Q: What chemical problem does this site pose?

A: The target, an ArsR family transcriptional regulator from Paraburkholderia terrae, mixes exposed hydrophobic side chains with acidic and basic ones. A binder must cover the greasy parts without burying charges unpaired. All structures and binding effects here are computed, not measured.

Q: The target sequence is: MPALPRHDRLPDGSAQFQIVNEINIDVIHKALANPVRRNILGWLRSPQAYFQDQEFPLDFGVCAKSIDRRCGLAQSTVSEHLKTLLSANLITSRRISQCVFFNRNESVIQAFLKHAHAKL

The starting nanobody, numbered sequentially along its chain, is: QVQLVESGGGLVQAGGSLRLSCAASGRDIIILGMGWFRQAPGKERDIVAAISSSTGSTYYADSVKGRFTISRDNAKNTVYLQMNSLKPEDTAVYYCNAVWRDVNSYDRRESWGQGTQVTVSS

This is the structural model for those sequences.
């Protein structure tokens, strides 16, 4: 459910509604089960430290080309990693001119960490 | 919430100059970067120039390099676009863009102005 406050669901289906954010816990776990994707998320936490060669100001996001260079993997492999992170909503993207720029989705990441802290 | 107010657009003859301004306002916000985009009739909105609020680093589209200058006044949360040697091809609606966050949040947010018309006659 988007945006509205929600509660834990009861086994009998009665409405107990809980919204922290729209997150898919299993998809996030699967997305995080890869060291390359965890590295990408970590580097995006401190773009100034890891993407100094990007011409476009990093405040707007990190372009796919910068991520490709940092990973040192085939472009198609990095593209699939970025797609997996996007599908889990762990990152967001925007098109600027002919380039796609990425940022961390901090609200989703924080919601996931809060869930993990409470349940694990 | 950030509101962006553009000003300075208008009609100018080819070869002329205009200066656009965009003031960002809002409570408990930090502006991370600002930029100018433009949209000509029948075309997609595209980048013109961008500037980092923290470092002052700039970016210019190839079509405007050497003619346009982006600058900032961080105390006023204002960005400027000095447009010199204007060409009919620069005719477009110019939009201000800001990337910002709430002082209590790490989430990056984006706001757009309503746009200002720039028309360059030959």
């Amino acid at each position: 459910m988007p945006a509205l406050p929600r509660h834990d669901r009861l086994p009998d289906g009665s409405a107990q509604f809980q919204i922290v954010n729209e997150i898919n816990i299993d998809v996030i776990h699967k997305a995080l089960a890869n060291p390359v994707r965890r590295n990408i998320l970590g580097w995006l936490r401190s773009p100034q430290a890891y993407f100094q060669d990007q011409e476009f100001p990093l405040d707007f996001g990190v372009c796919a080309k910068s991520i490709d260079r940092r990973c040192g993997l085939a472009q198609s492999t990095v593209s699939e990693h970025l797609k997996t992170l996007l599908s889990a909503n762990l990152i967001t993207s925007r098109r600027i001119s002919q380039c796609v720029f990425f940022n961390r989705n901090e609200s989703v990441i924080q919601a996931f960490l809060k869930h993990a802290h409470a349940k694990l | 919430q950030v509101q962006l107010v553009e000003s300075g657009g208008g009609l100018v003859q080819a070869g002329g100059s205009l200066r656009l301004s965009c003031a960002a306002s809002g409570r408990d916000i930090i502006i991370l970067g600002m930029g100018w985009f433009r949209q000509a009739p029948g075309k997609e909105r595209d980048i013109v120039a961008a500037i980092s609020s923290s470092t002052g680093s700039t970016y210019y589209a190839d079509s405007v390099k050497g003619r346009f200058t982006i600058s900032r006044d961080n105390a006023k949360n204002t960005v400027y676009l000095q447009m010199n040697s204007l060409k009919p091809e620069d005719t477009a609606v110019y939009y201000c863009n800001a990337v910002w966050r709430d002082v209590n949040s790490y989430d990056r947010r984006e706001s757009w102005g309503q746009g200002t018309q720039v028309t360059v006659s030959s």

Each step alters the template, the best binder so far. How does binding shift with D107→E and R108→K in CDR3?

A: It doesn't, in the prediction, so the template stays. E107 loses D107's hydrogen bonds to the target's E106 and S107. K108, still long and positive, keeps arginine's bonds to target N103 and the D59 backbone.

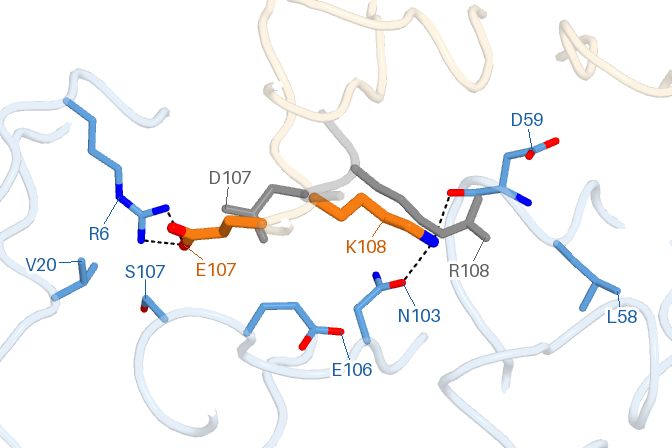
D107→E and R108→K near target D59, N103, E106 and S107, with old side chains gray, new ones orange and target residues blue. In every panel, a dashed line is a polar contact in that particular model; the text follows the consensus of the predictions, so the two can differ.

Q: With S54→R and Y59→W in CDR2, is the binder less sticky?

A: No, it is predicted to be stickier, and becomes the template. S54 only grazes target D59, whereas R54 forms a salt bridge with it and rests against target Q48. The binder's W59 covers target E55 and F56 as tyrosine does, with a broader ring. Either substitution could be responsible.

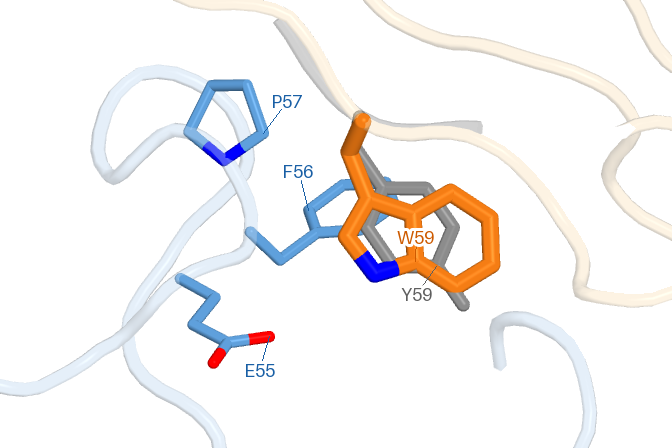
Y59→W beside target E55, F56 and P57.

Q: Do G33→Y in CDR1 and V99→M in CDR3 improve on that template?

A: No, predicted binding declines sharply. Y33 fills glycine's space against target D59 and F60 and hydrogen-bonds to R94, but M99 trades valine's contact with F60 for R94. The binder moves, suggesting crowding.

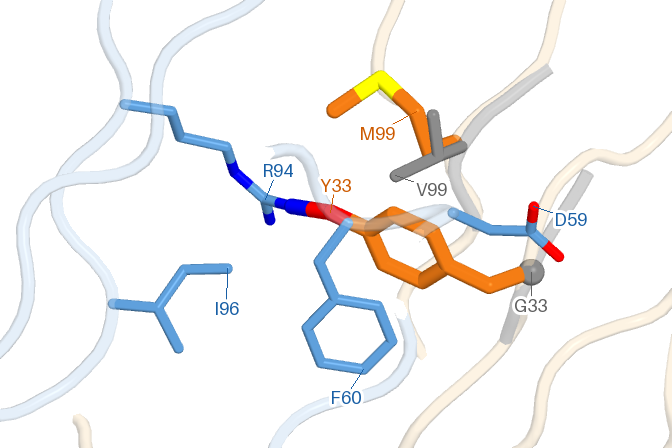
G33→Y and V99→M near target D59, F60 and R94, with the old binder laid onto the new pose.

Q: Do G33→R and, in CDR3, Y106→F strengthen or weaken the complex?

A: They weaken it greatly in the model, leaving no reliable arrangement to inspect. Arginine may not fit where glycine skims target D59 and F60.

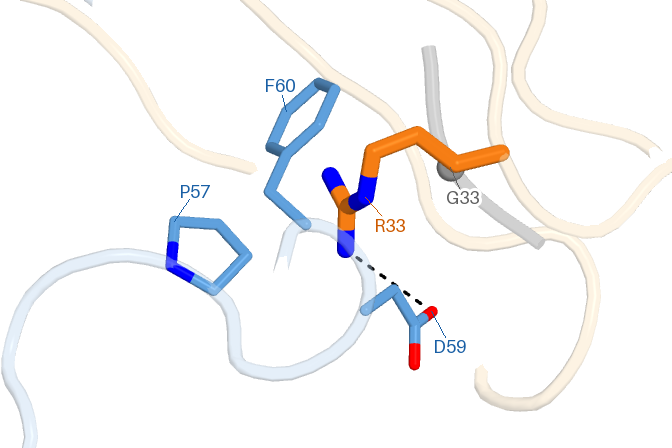
G33→R near target P57, D59 and F60.

Q: What do S52→K and R54→T in CDR2 mean for target engagement?

A: Probably far weaker engagement, with no dependable pose. Both original residues bond to target D59. Threonine cannot form a salt bridge, and lysine may be too long to replace serine.

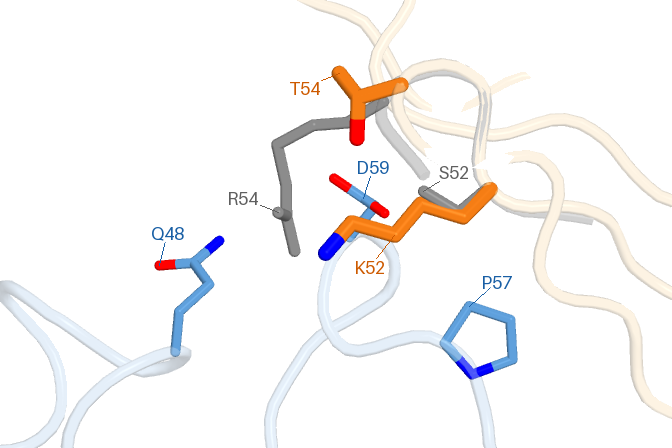
S52→K and R54→T near target Q48, P57 and D59, laid onto the template's pose.

Q: How does binding shift with G33→E and R54→M?

A: Steeply downward in the prediction, and the binder's placement is uncertain. The pair removes a positive partner of target D59 and adds a negative neighbour, which plausibly repels it.

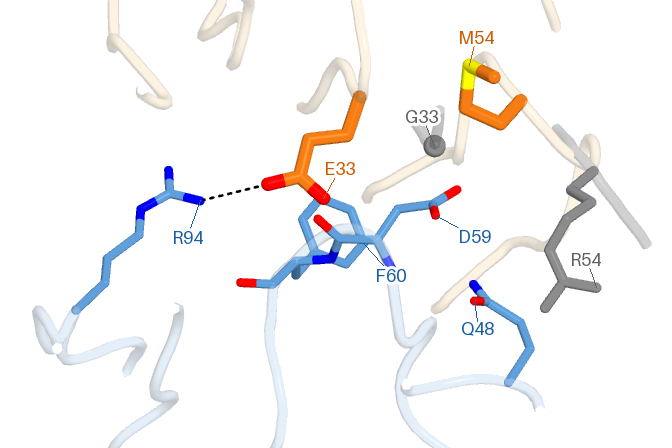
G33→E and R54→M near target Q48, D59 and F60.

Q: Is the binder less sticky with S52→H and R54→K?

A: Yes, much less in the model, which finds no convincing pose. Lysine keeps the charge facing target D59, so charge alone seems insufficient. Serine's small size or arginine's geometry may matter.

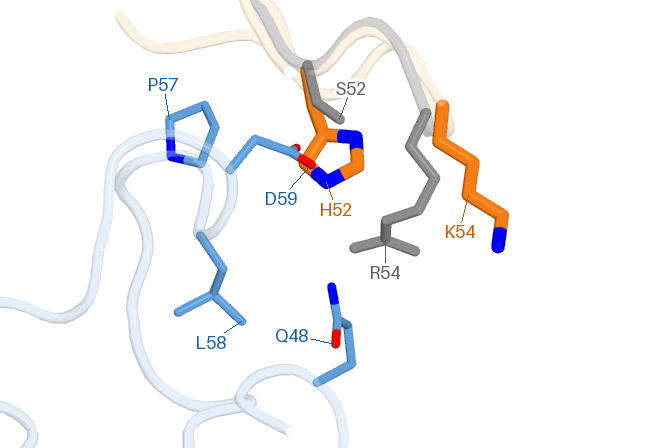
S52→H and R54→K near target Q48, P57 and D59, laid onto the template's pose.

Q: Do M34→K in CDR1 and I51→M in CDR2 improve binding?

A: No, predicted binding declines. Both positions scarcely reach target F60 before or after, so contacts don't explain it. These residues usually face the nanobody's core, where lysine would be unwelcome.

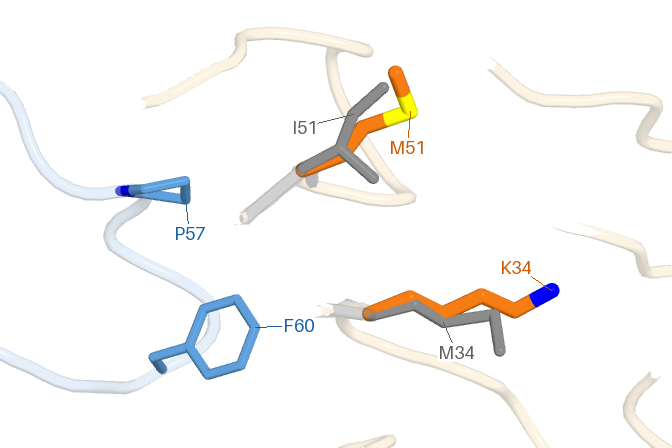
M34→K and I51→M near target P57 and F60, with the old binder laid onto the new pose.

Q: Do L32→W and G33→S in CDR1 strengthen or weaken the complex?

A: They are predicted to weaken it greatly. Both now press on target D59, previously just brushed, while the binder's A50 loses target F56 and its Y106 loses target E106. Bulk here may disturb the fit elsewhere.

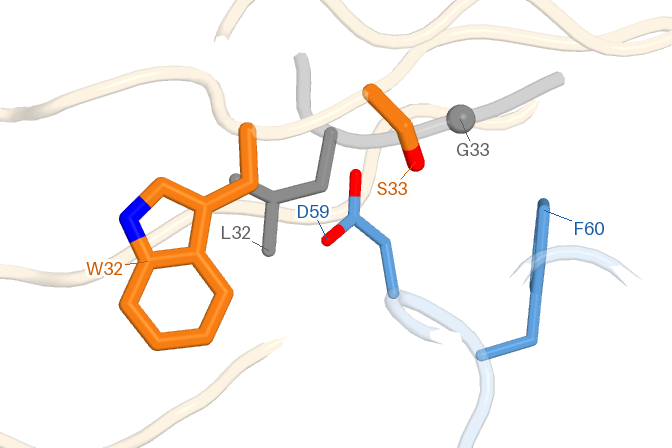
L32→W and G33→S near target D59 and F60.

Q: What follows for engagement from Y106→L and R109→S in CDR3?

A: Probably stronger engagement, and this becomes the template. Leucine lies against target E106 as tyrosine does, and neither residue at binder position 109 holds a lasting contact. The contacts leave the gain unexplained.

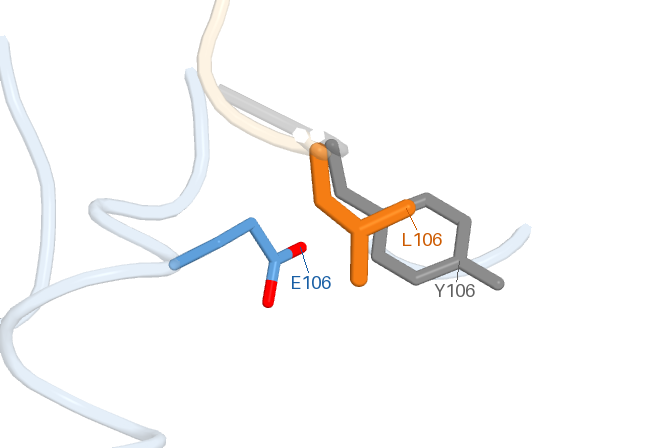
Y106→L beside target E106.

Q: How does binding shift with G35→L in CDR1 and A50→M in CDR2?

A: Upward, by prediction, and both substitutions are carried forward. L35 sits against target F60, which glycine hardly reaches, and M50 retains alanine's contacts with F56, P57 and F60. Larger nonpolar side chains probably cover these rings better. The binder resettles, loosening some framework contacts but bringing its S52 and R54 against target D59, and its S57 against target P57.

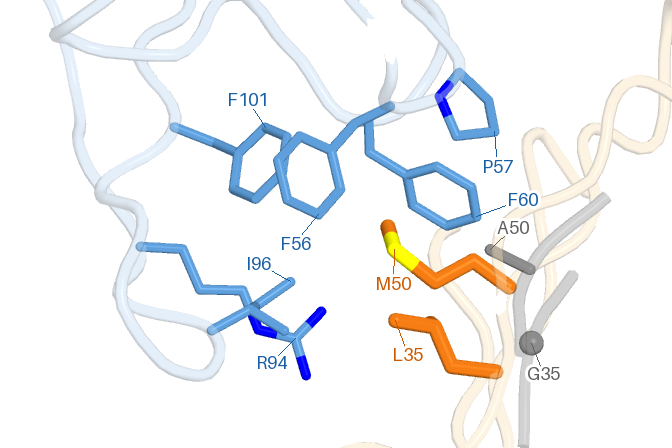
G35→L and A50→M near target F56, P57 and F60.

Q: With N97→Y and R108→Y in CDR3, is the binder less sticky?

A: Yes, far less, as modelled. Y97 keeps asparagine's hydrogen bond to target R94 and adds contact with I96. Y108 still touches target N103 but loses arginine's bonds to it and the D59 backbone. The pose changes, costing CDR2 its new contacts.

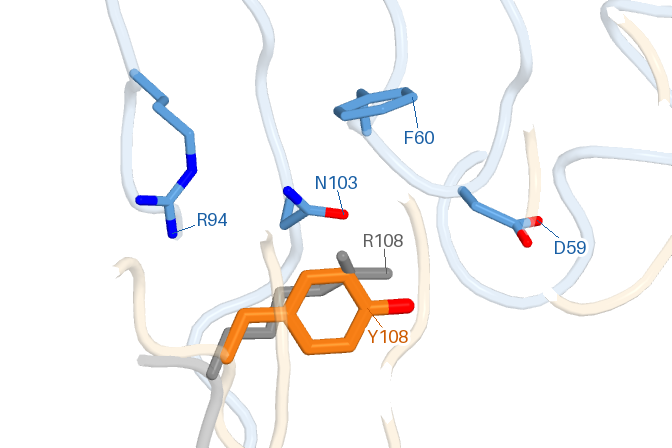
R108→Y near target D59, F60 and N103.

Q: Do L32→V in CDR1 and D107→I improve binding?

A: No, computed binding declines. V32 gains contact with target D59, but isoleucine cannot make aspartate's side-chain hydrogen bonds to target S107. The binder moves, and its R108 releases target N103.

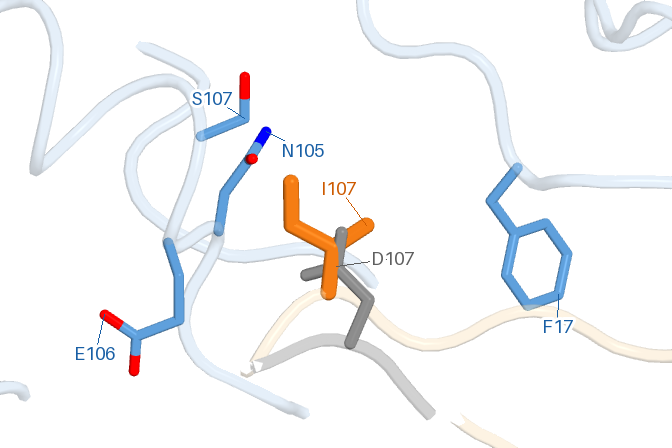
D107→I near target N105, E106 and S107.

Q: Do L32→F and I51→F strengthen or weaken the complex?

A: They weaken it greatly in the prediction. F32 loses leucine's faint contact with target D59, and F51, like isoleucine, only skims F60. The binder's R54, S57 and E110 lose packing, perhaps because the rings distort the loops.

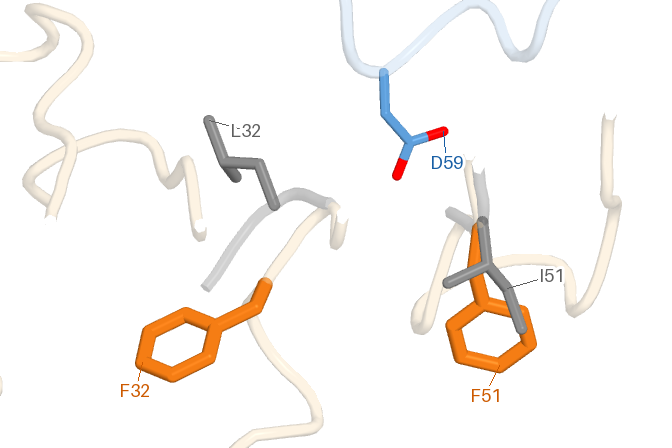
L32→F and I51→F near target D59.

Q: What do G33→L and L106→K mean for engagement?

A: Probably much weaker engagement. K106 touches target E106 as leucine does, without forming a salt bridge. L33 pushes against target D59 and F60, and the binder shifts, losing CDR2 packing on D59. Crowding is again plausible.

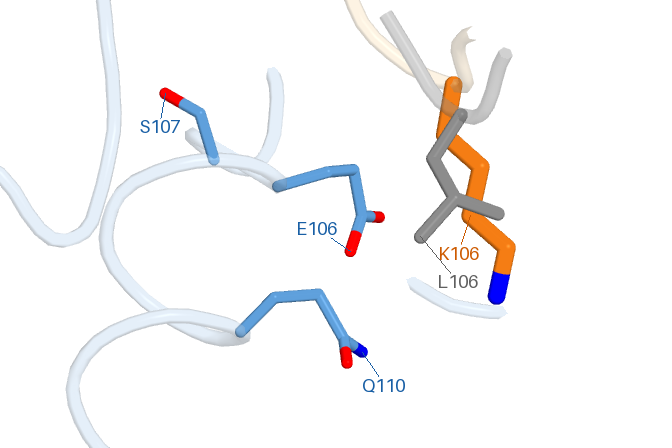
L106→K near target E106, S107 and Q110.

Q: How does binding shift with G33→T and R108→H?

A: Far downward in the model, with no trustworthy pose. Threonine adds bulk beside target F60, and histidine is probably too short to link target N103 and the D59 backbone as arginine does.

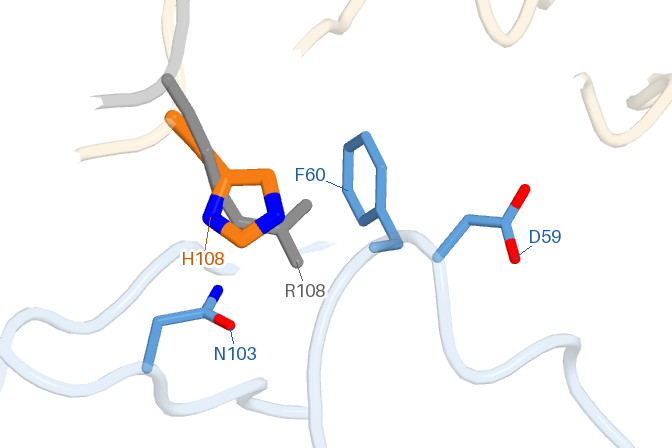
R108→H near target D59, F60 and N103.

Q: Is the binder less sticky with L35→G and L106→Y?

A: Yes, it is predicted to be much less sticky. Both restore starting residues. Y106 still meets target E106, but G35 largely uncovers F60, and CDR2 loses packing on target D59 and P57. M50 may need L35 beside it, though the tyrosine could share the blame.

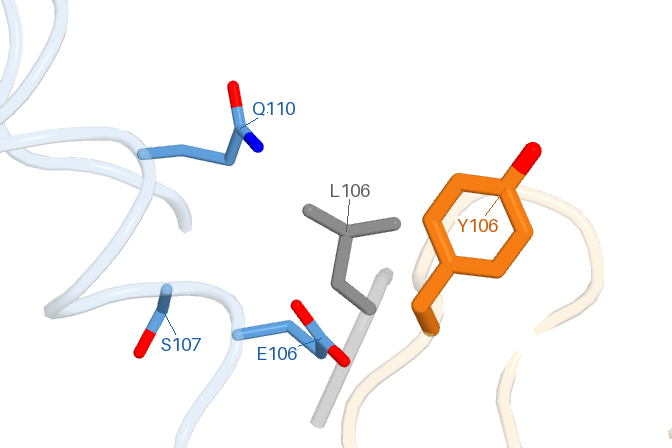
L106→Y near target E106, S107 and Q110.

Q: Which design is best overall?

A: The one carrying G35→L, A50→M, S54→R, Y59→W, Y106→L and R109→S. It is predicted to bind far better than the start, with a confidently modelled interface.

Its sequence is: QVQLVESGGGLVQAGGSLRLSCAASGRDIIILGMLWFRQAPGKERDIVAMISSRTGSTWYADSVKGRFTISRDNAKNTVYLQMNSLKPEDTAVYYCNAVWRDVNSLDRSESWGQGTQVTVSS

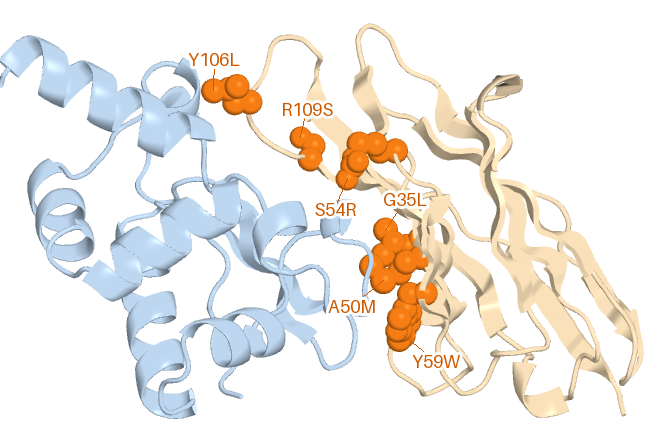
The final complex, with the target pale blue, the binder pale orange and side chains that differ from the start as orange spheres.

Q: What does this target want from a binder?

A: The predictions favor nonpolar cover for the target's F56, P57 and F60, supplied by the binder's L35, M50, W59 and V99, with framework F37 and I47 against target I96. Around that patch they favor matched polar partners: small S52 and positive R54 for target D59, N97 and negative E110 for target R94, and a long, positive residue at binder position 108 for target N103. The binder's L106 rests on target E106, and its D107 bonds to target S107, though glutamate is tolerated alongside K108.

They disfavor replacing the binder's G33, enlarging S52, putting rings at 108 or disturbing L32, M34 and I51. Since substitutions always come in pairs, each single-position preference remains an inference.